# Minibinder mutants against a DUF1697 domain-containing protein

Target, a DUF1697 domain-containing protein: MTTYVALLRGIGPINPNMRPAKLKWGFEEMGFKNVRTVISSGNVVFESSSKSEASLEIKIEEDLPKILGFVSTTTVRSLSDMEKLLNKNPAKGITHGNENYILVTFFKHHSAKLRTLPKSGAGYKVLGVYKKEVCIVYNNQESKTPLIMQKLEKEFNKEITSRTWKTVERIVNKMNVAT

Starting binder: DEDLRDEAFEYMISFFEFMRDDFGGSVSSKSFDAFLQQFAKTNGNPELVRLLRERIEKFFRKQ

Structure prediction before any mutation:
Amino acid sequence: MTTYVALLRGIGPINPNMRPAKLKWGFEEMGFKNVRTVISSGNVVFESSSKSEASLEIKIEEDLPKILGFVSTTTVRSLSDMEKLLNKNPAKGITHGNENYILVTFFKHHSAKLRTLPKSGAGYKVLGVYKKEVCIVYNNQESKTPLIMQKLEKEFNKEITSRTWKTVERIVNKMNVAT
Amino acid sequence: DEDLRDEAFEYMISFFEFMRDDFGGSVSSKSFDAFLQQFAKTNGNPELVRLLRERIEKFFRKQ
């Protein structure tokens, strides 16, 4: 059994089937073990014997509309992948506070366009570009911070989803807790 | 609380992803008010609700 997290895109309380208790129930109905959620932004920790993140993504994306009645592009990462990301420590030396926020954008597929992303711009700086992740610090005092996120959304459509660095830490902590 | 401010920021990001997928990508004060009303009904932490409101209102003020 391997521990995974599913990162569901576009999860919010307007749809009652996207709420944490419903997500837990839905993933249990898919046959996953030890299902837990981390905050209410669509982070579902579970165990599976599968060795393929891509196969899990396909299964979850196919089963979500059947079981929970909604579509969400889903990115799956193993505990090992999440620990490797955490150990890269892209936030090292960044003073937290004063409305500086570190976001990780997860990509469903590798894209060579990630390497051409400008290293900085109005209200943001790229901290790291990895195979299927980008870490960006945003200065939320600048009005353009959400605009760079909207540009990424436009370029990559539904194949990305973002979490704060603190949520990545919360997820890894949850994945390491025996139930 | 820095943890609550971080969480509120993440919910704002989730709201933008939700709006792009389900409402054609438009973000408005009316769609935020609907989101926030449901968030408040389903979340028992009033400080988190206040921080989320403050975050989104700051976004609209700066546009």

All structures and binding outcomes here are computational predictions, and none comes from an assay.

Mutant 1. E10D ranks higher than the starting binder. In helix 1, the binder's E10 forms a salt bridge with target R163 and hydrogen bonds to S41, T164 and T167. The shorter aspartate gives up the salt bridge but still bonds to S41, T167 and the T164 backbone. The likely lesson is that these hydroxyl and backbone donors suit a compact, less flexible carboxylate. This mutant becomes the template.

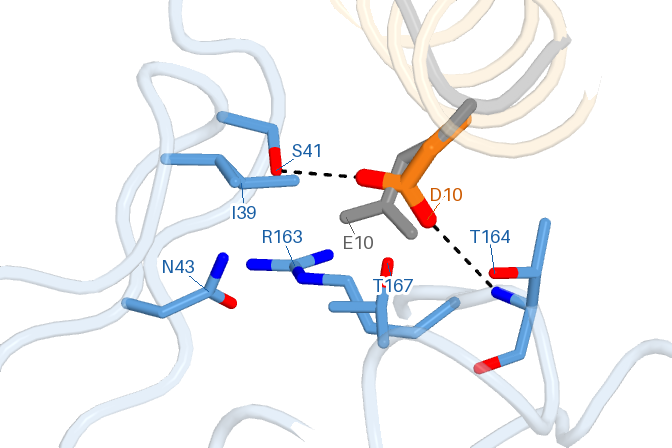
E10D near target S41, R163, T164 and T167, with the old side chain gray, the new one orange and target residues blue. Each close-up shows one of several predicted models, with close polar atoms joined by dashes; the text goes by what most predictions agree on, which may be fewer bonds.

Mutant 2. F39H ranks far lower than the template. Both rings at this helix 2 position rest on target P13, but with histidine the binder's Y11 leaves target I39 and its Q38 loses a hydrogen bond to target R19. A smaller, polar ring may be a poorer partner for proline and a poorer support for nearby side chains.

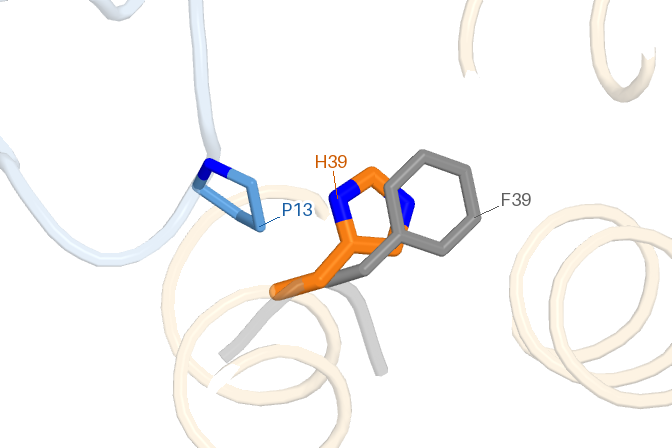
F39H beside target P13.

Mutant 3. D21Y is expected to hurt binding. In helix 1, the binder's D21 lies against target R9 and K158 and pairs its charge with R9, whereas tyrosine finds no lasting contact. The binder's F23 picks up target P146, M149 and Q150, but this apparently cannot replace an acid between two basic residues.

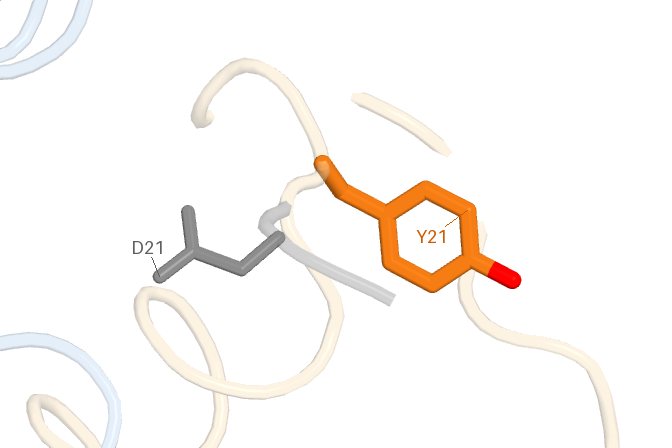
D21Y, with the old binder overlaid on the new pose and no target residue near enough to draw.

Mutant 4. With F39Y, the design ranks lower. Tyrosine keeps the contact with target P13, yet the binder's Y11, F18 and Q38 lose packing on target I39, I14 and P13, respectively. As with histidine, added polarity may unsettle the surrounding packing.

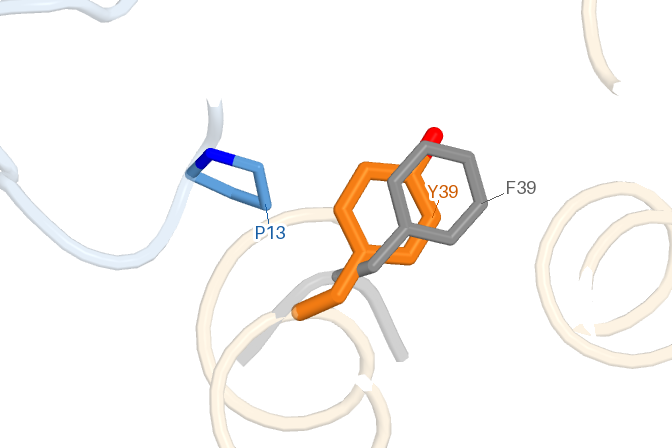
F39Y beside target P13.

Mutant 5. Y11F ranks below the template. The binder's Y11, in helix 1, lies across target I39, S40 and S41 and hydrogen bonds to the S40 backbone. Phenylalanine loses all of these and touches P13 instead, while the binder's Q38 lets go of target P13 and R19. The hydroxyl seems to hold the ring in place.

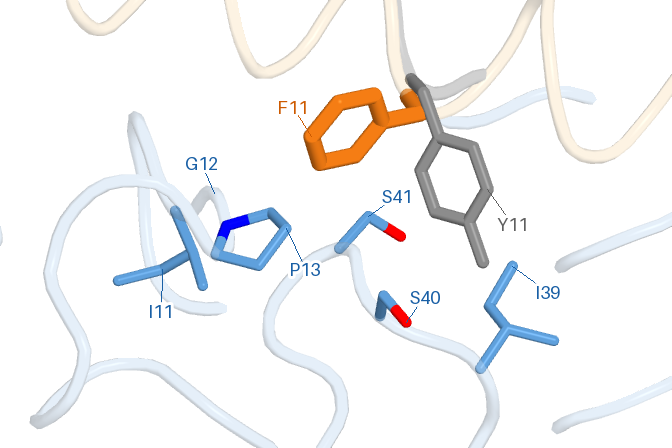
Y11F among target residues I11 to P13 and I39 to S41.

Mutant 6. The swap Y11L is also expected to hurt. Leucine still meets target S40 and S41, but lacks the I39 contact and the backbone hydrogen bond, and the binder's Q38 again loses its partners. Hydrophobic bulk alone appears insufficient on this serine-rich stretch.

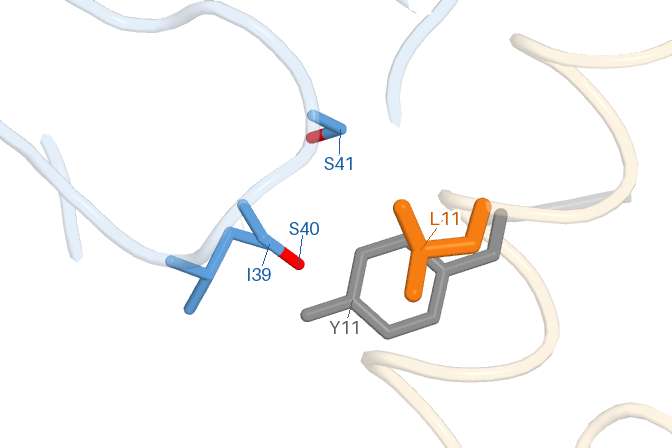
Y11L near target I39, S40 and S41.

Mutant 7. D10T ranks far lower. The aspartate's hydrogen bonds to target S41, T164 and T167 disappear, and threonine only grazes the site. The binder's E7 and Y11 also come off target I39. Since glutamate and aspartate both make these bonds, the site probably needs a carboxylate, which a short, branched alcohol cannot mimic.

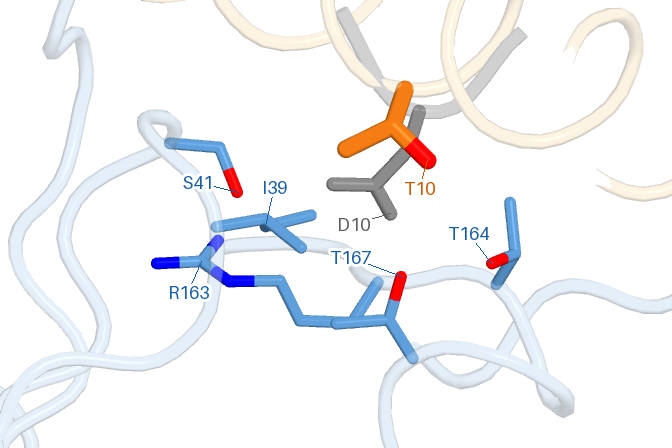
D10T near target I39, S41, R163, T164 and T167.

Mutant 8. E17Q drops far below the template in rank. In helix 1, the binder's E17 sits against target R9 and T161 and hydrogen bonds to T161 and the backbones of G10 and S162. Removing its charge relieves a possible repulsion from target E153, but the mutant cannot be placed on the target with confidence, so its contacts are unknown. Plausibly the site needs two accepting oxygens, and glutamine replaces one with a donor.

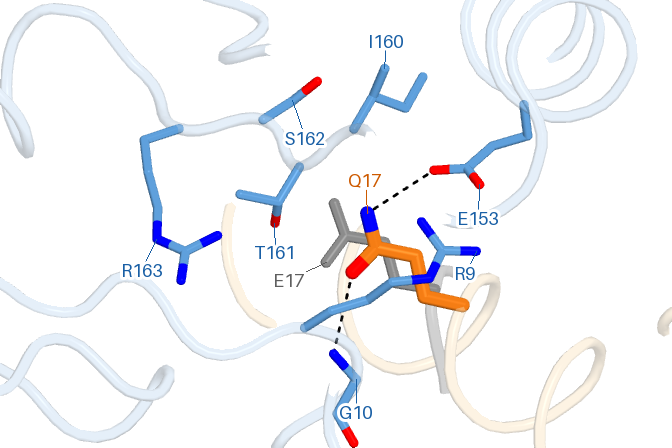
E17Q near target R9, G10, E153, T161 and S162.

Mutant 9. F35G leaves the rank about unchanged. The binder's helix 2 phenylalanine covers target G12, P13 and I14, while glycine hardly reaches that loop. The binder's Y11 gains G12 and P13, at the cost of I39 and its bond to the S40 backbone. The large ring looks dispensable, perhaps because Y11 partly fills in. The template keeps F35.

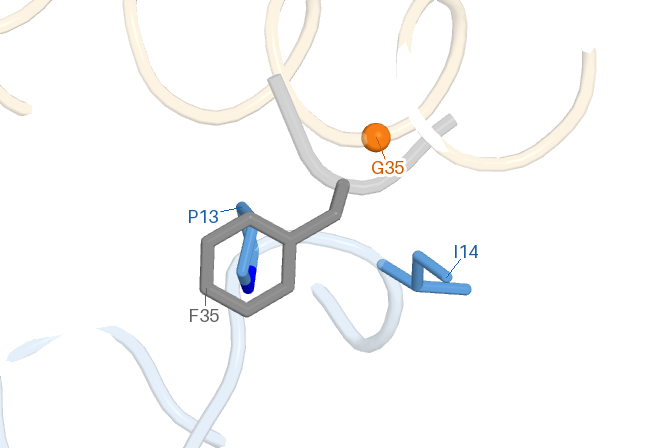
F35G near target P13 and I14, with the old binder overlaid on the new pose.

Mutant 10. D6A is expected neither to help nor to hurt. Alanine in helix 1 keeps contact with target K166 but loses the aspartate's hydrogen bond to T164 and salt bridge with R170. Neighboring acids may compensate: the binder's E7 pairs with R170, and its D10 trades the S41 bond for another to T164. The swap is not kept.

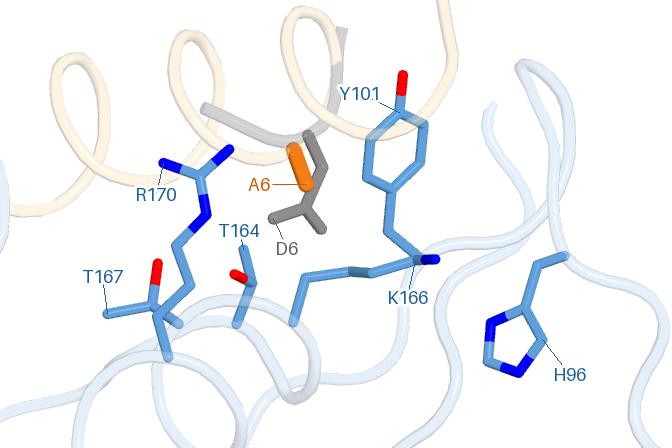
D6A near target T164, K166 and R170.

Mutant 11. F39L ranks lower. Leucine touches target P13 as phenylalanine does, but the binder's Y11 loses target I39 and its bond to the S40 backbone. Polarity therefore cannot be the whole story at position 39. All three replacements keep P13 and disturb Y11, suggesting that phenylalanine's particular shape supports the surrounding interface.

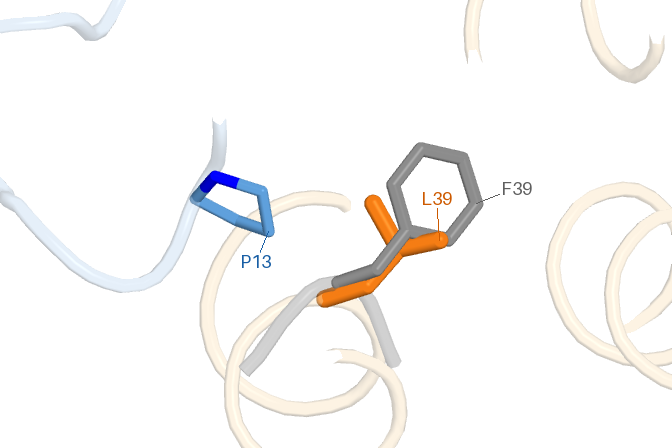
F39L beside target P13.

Mutant 12. T42F ranks about level with the template. The binder's helix 2 threonine touches target P13 and R19, and phenylalanine touches only R19. The ring fits but finds no new partner, so extra bulk seems to offer little here. T42 stays.

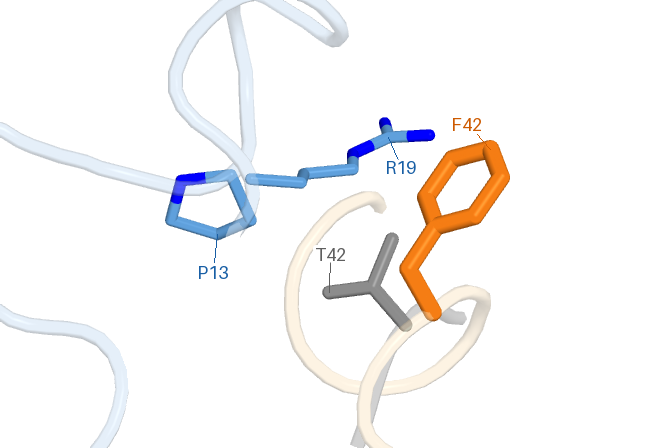
T42F near target P13 and R19.

Mutant 13. F9Y makes little difference to the rank. Either ring at this helix 1 position lies on target Y101 and L103. Tyrosine exchanges contacts with Y138 and T145 for N140 and T164, and hydrogen bonds to N140. The new bond may merely offset the lost packing and the cost of taking a hydroxyl out of water. F9 stays.

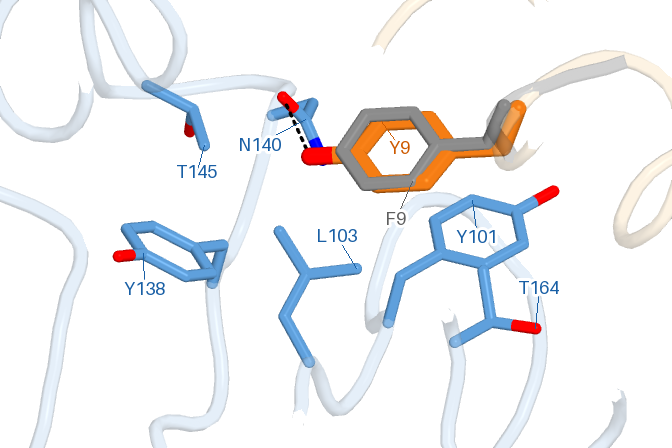
F9Y among target Y101, L103, Y138, N140, T145 and T164.

Mutant 14. D3Y is expected to hurt greatly. Near the start of helix 1, the binder's D3 forms a salt bridge with target K166, and its backbone hydrogen bonds to R170. Tyrosine only leans on R170, and the binder's D6 loses target T164. Although the binder's E2 takes over the K166 pairing, this basic patch seems to prefer a small acid at position 3.

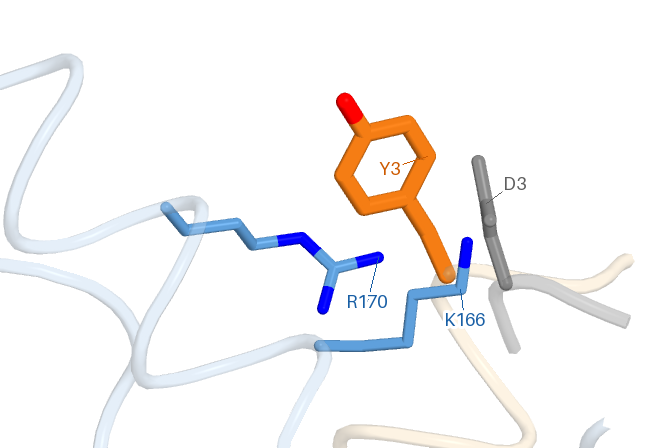
D3Y near target K166 and R170.

Mutant 15. With Y11D, the design ranks far lower. Aspartate hydrogen bonds to target S40, but tyrosine's packing on I39, S40 and S41 is gone, as is the bond to the S40 backbone. Together with the phenylalanine and leucine results, this suggests that the position needs both a broad packing surface and a polar tip.

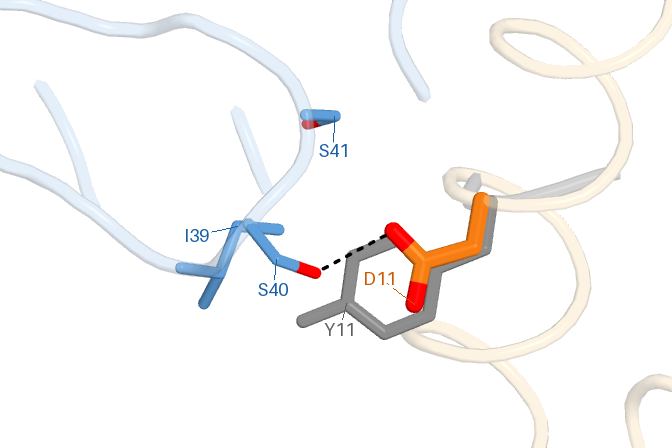
Y11D near target I39, S40 and S41.

Mutant 16. F35N is expected to help. Asparagine gives up phenylalanine's contact with target G12 but keeps P13 and I14. The binder's S14 now hydrogen bonds to the target's I11 backbone and touches S41, and its F15 reaches P13. A smaller side chain may let helix 1 settle against the loop while retaining packing that glycine could not. The S14 bond also appears in lower-ranked mutants, so it cannot explain the gain alone. E10D/F35N becomes the template.

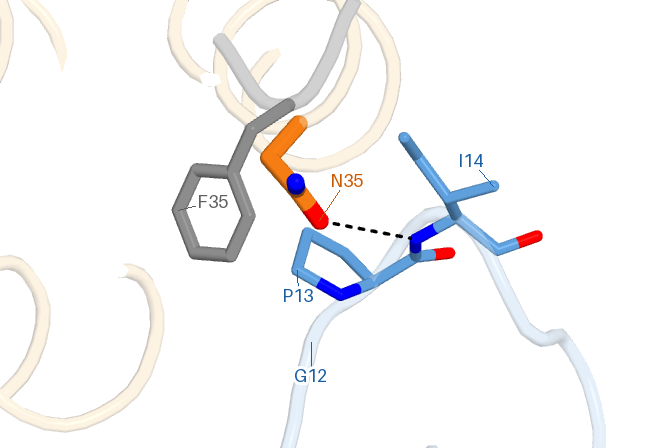
F35N against target G12, P13 and I14.

Mutant 17. K62N ranks about the same as the new template. The lysine in the binder's C-terminal tail touches target E142, while asparagine only brushes S143 and K144. That peripheral contact appears to matter little, and the swap is not kept.

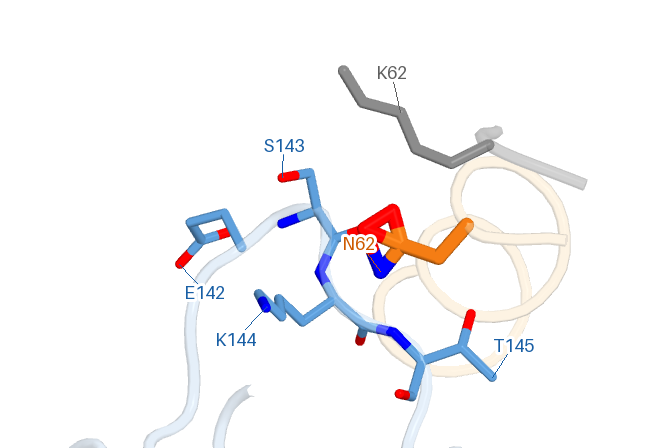
K62N near target E142, S143, K144 and T145.

Mutant 18. F59L ranks far below the template. In helix 3, the binder's F59 rests on target T145, which leucine scarcely reaches. The binder's Y11, F18 and Q38 also lose packing on target I39, I11 and P13, respectively. One lost direct contact hardly explains so large a drop, and the ring may also brace the binder's helices.

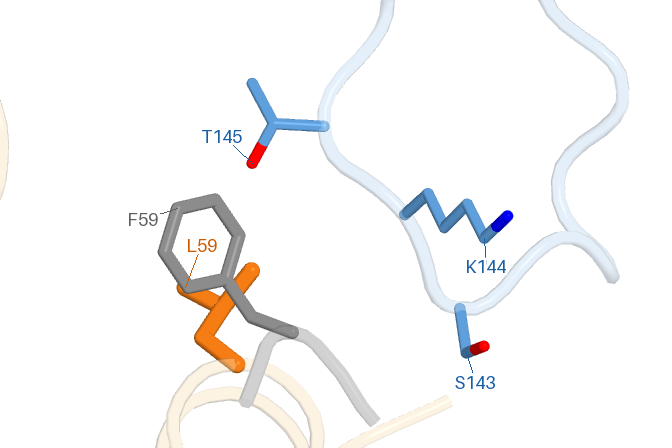
F59L near target S143, K144 and T145.

The best design is E10D/F35N, which ranks far higher than the starting binder and has a confidently predicted interface.

Final binder: DEDLRDEAFDYMISFFEFMRDDFGGSVSSKSFDANLQQFAKTNGNPELVRLLRERIEKFFRKQ

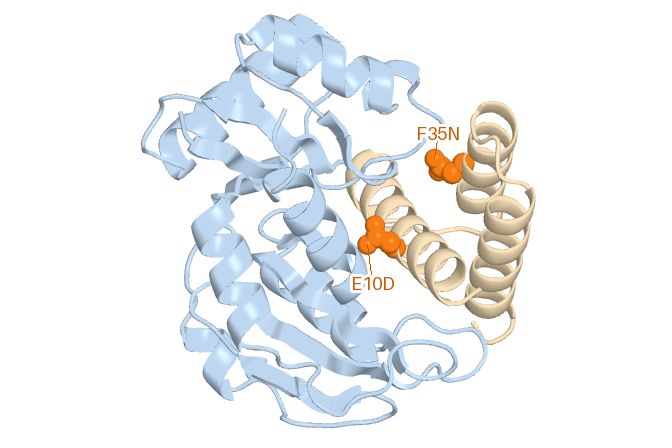
The final complex, with the target pale blue, the binder pale orange and the changed side chains, D10 and N35, as orange spheres.

For this target, the predictions favor a binder whose first helix presents a row of acids: D3 toward target K166 and R170, D10 toward S41, T164 and T167, E17 toward T161 and the G10 and S162 backbones, and D21 toward R9. Aspartate is preferred to glutamate at position 10. Between these acids, Y11 supplies both packing and a hydrogen bond along target I39 to S41.

The predictions also favor phenylalanine at binder positions 39 and 59, against target P13 and T145, and the smaller asparagine at position 35, against P13 and I14. Binder positions 6, 9, 42 and 62 tolerate the one swap tried at each. The changes to avoid are neutral replacements for the acids at 3, 10, 17 and 21, loss of the ring or hydroxyl at 11, and substitutes for F39 or F59, even seemingly conservative ones.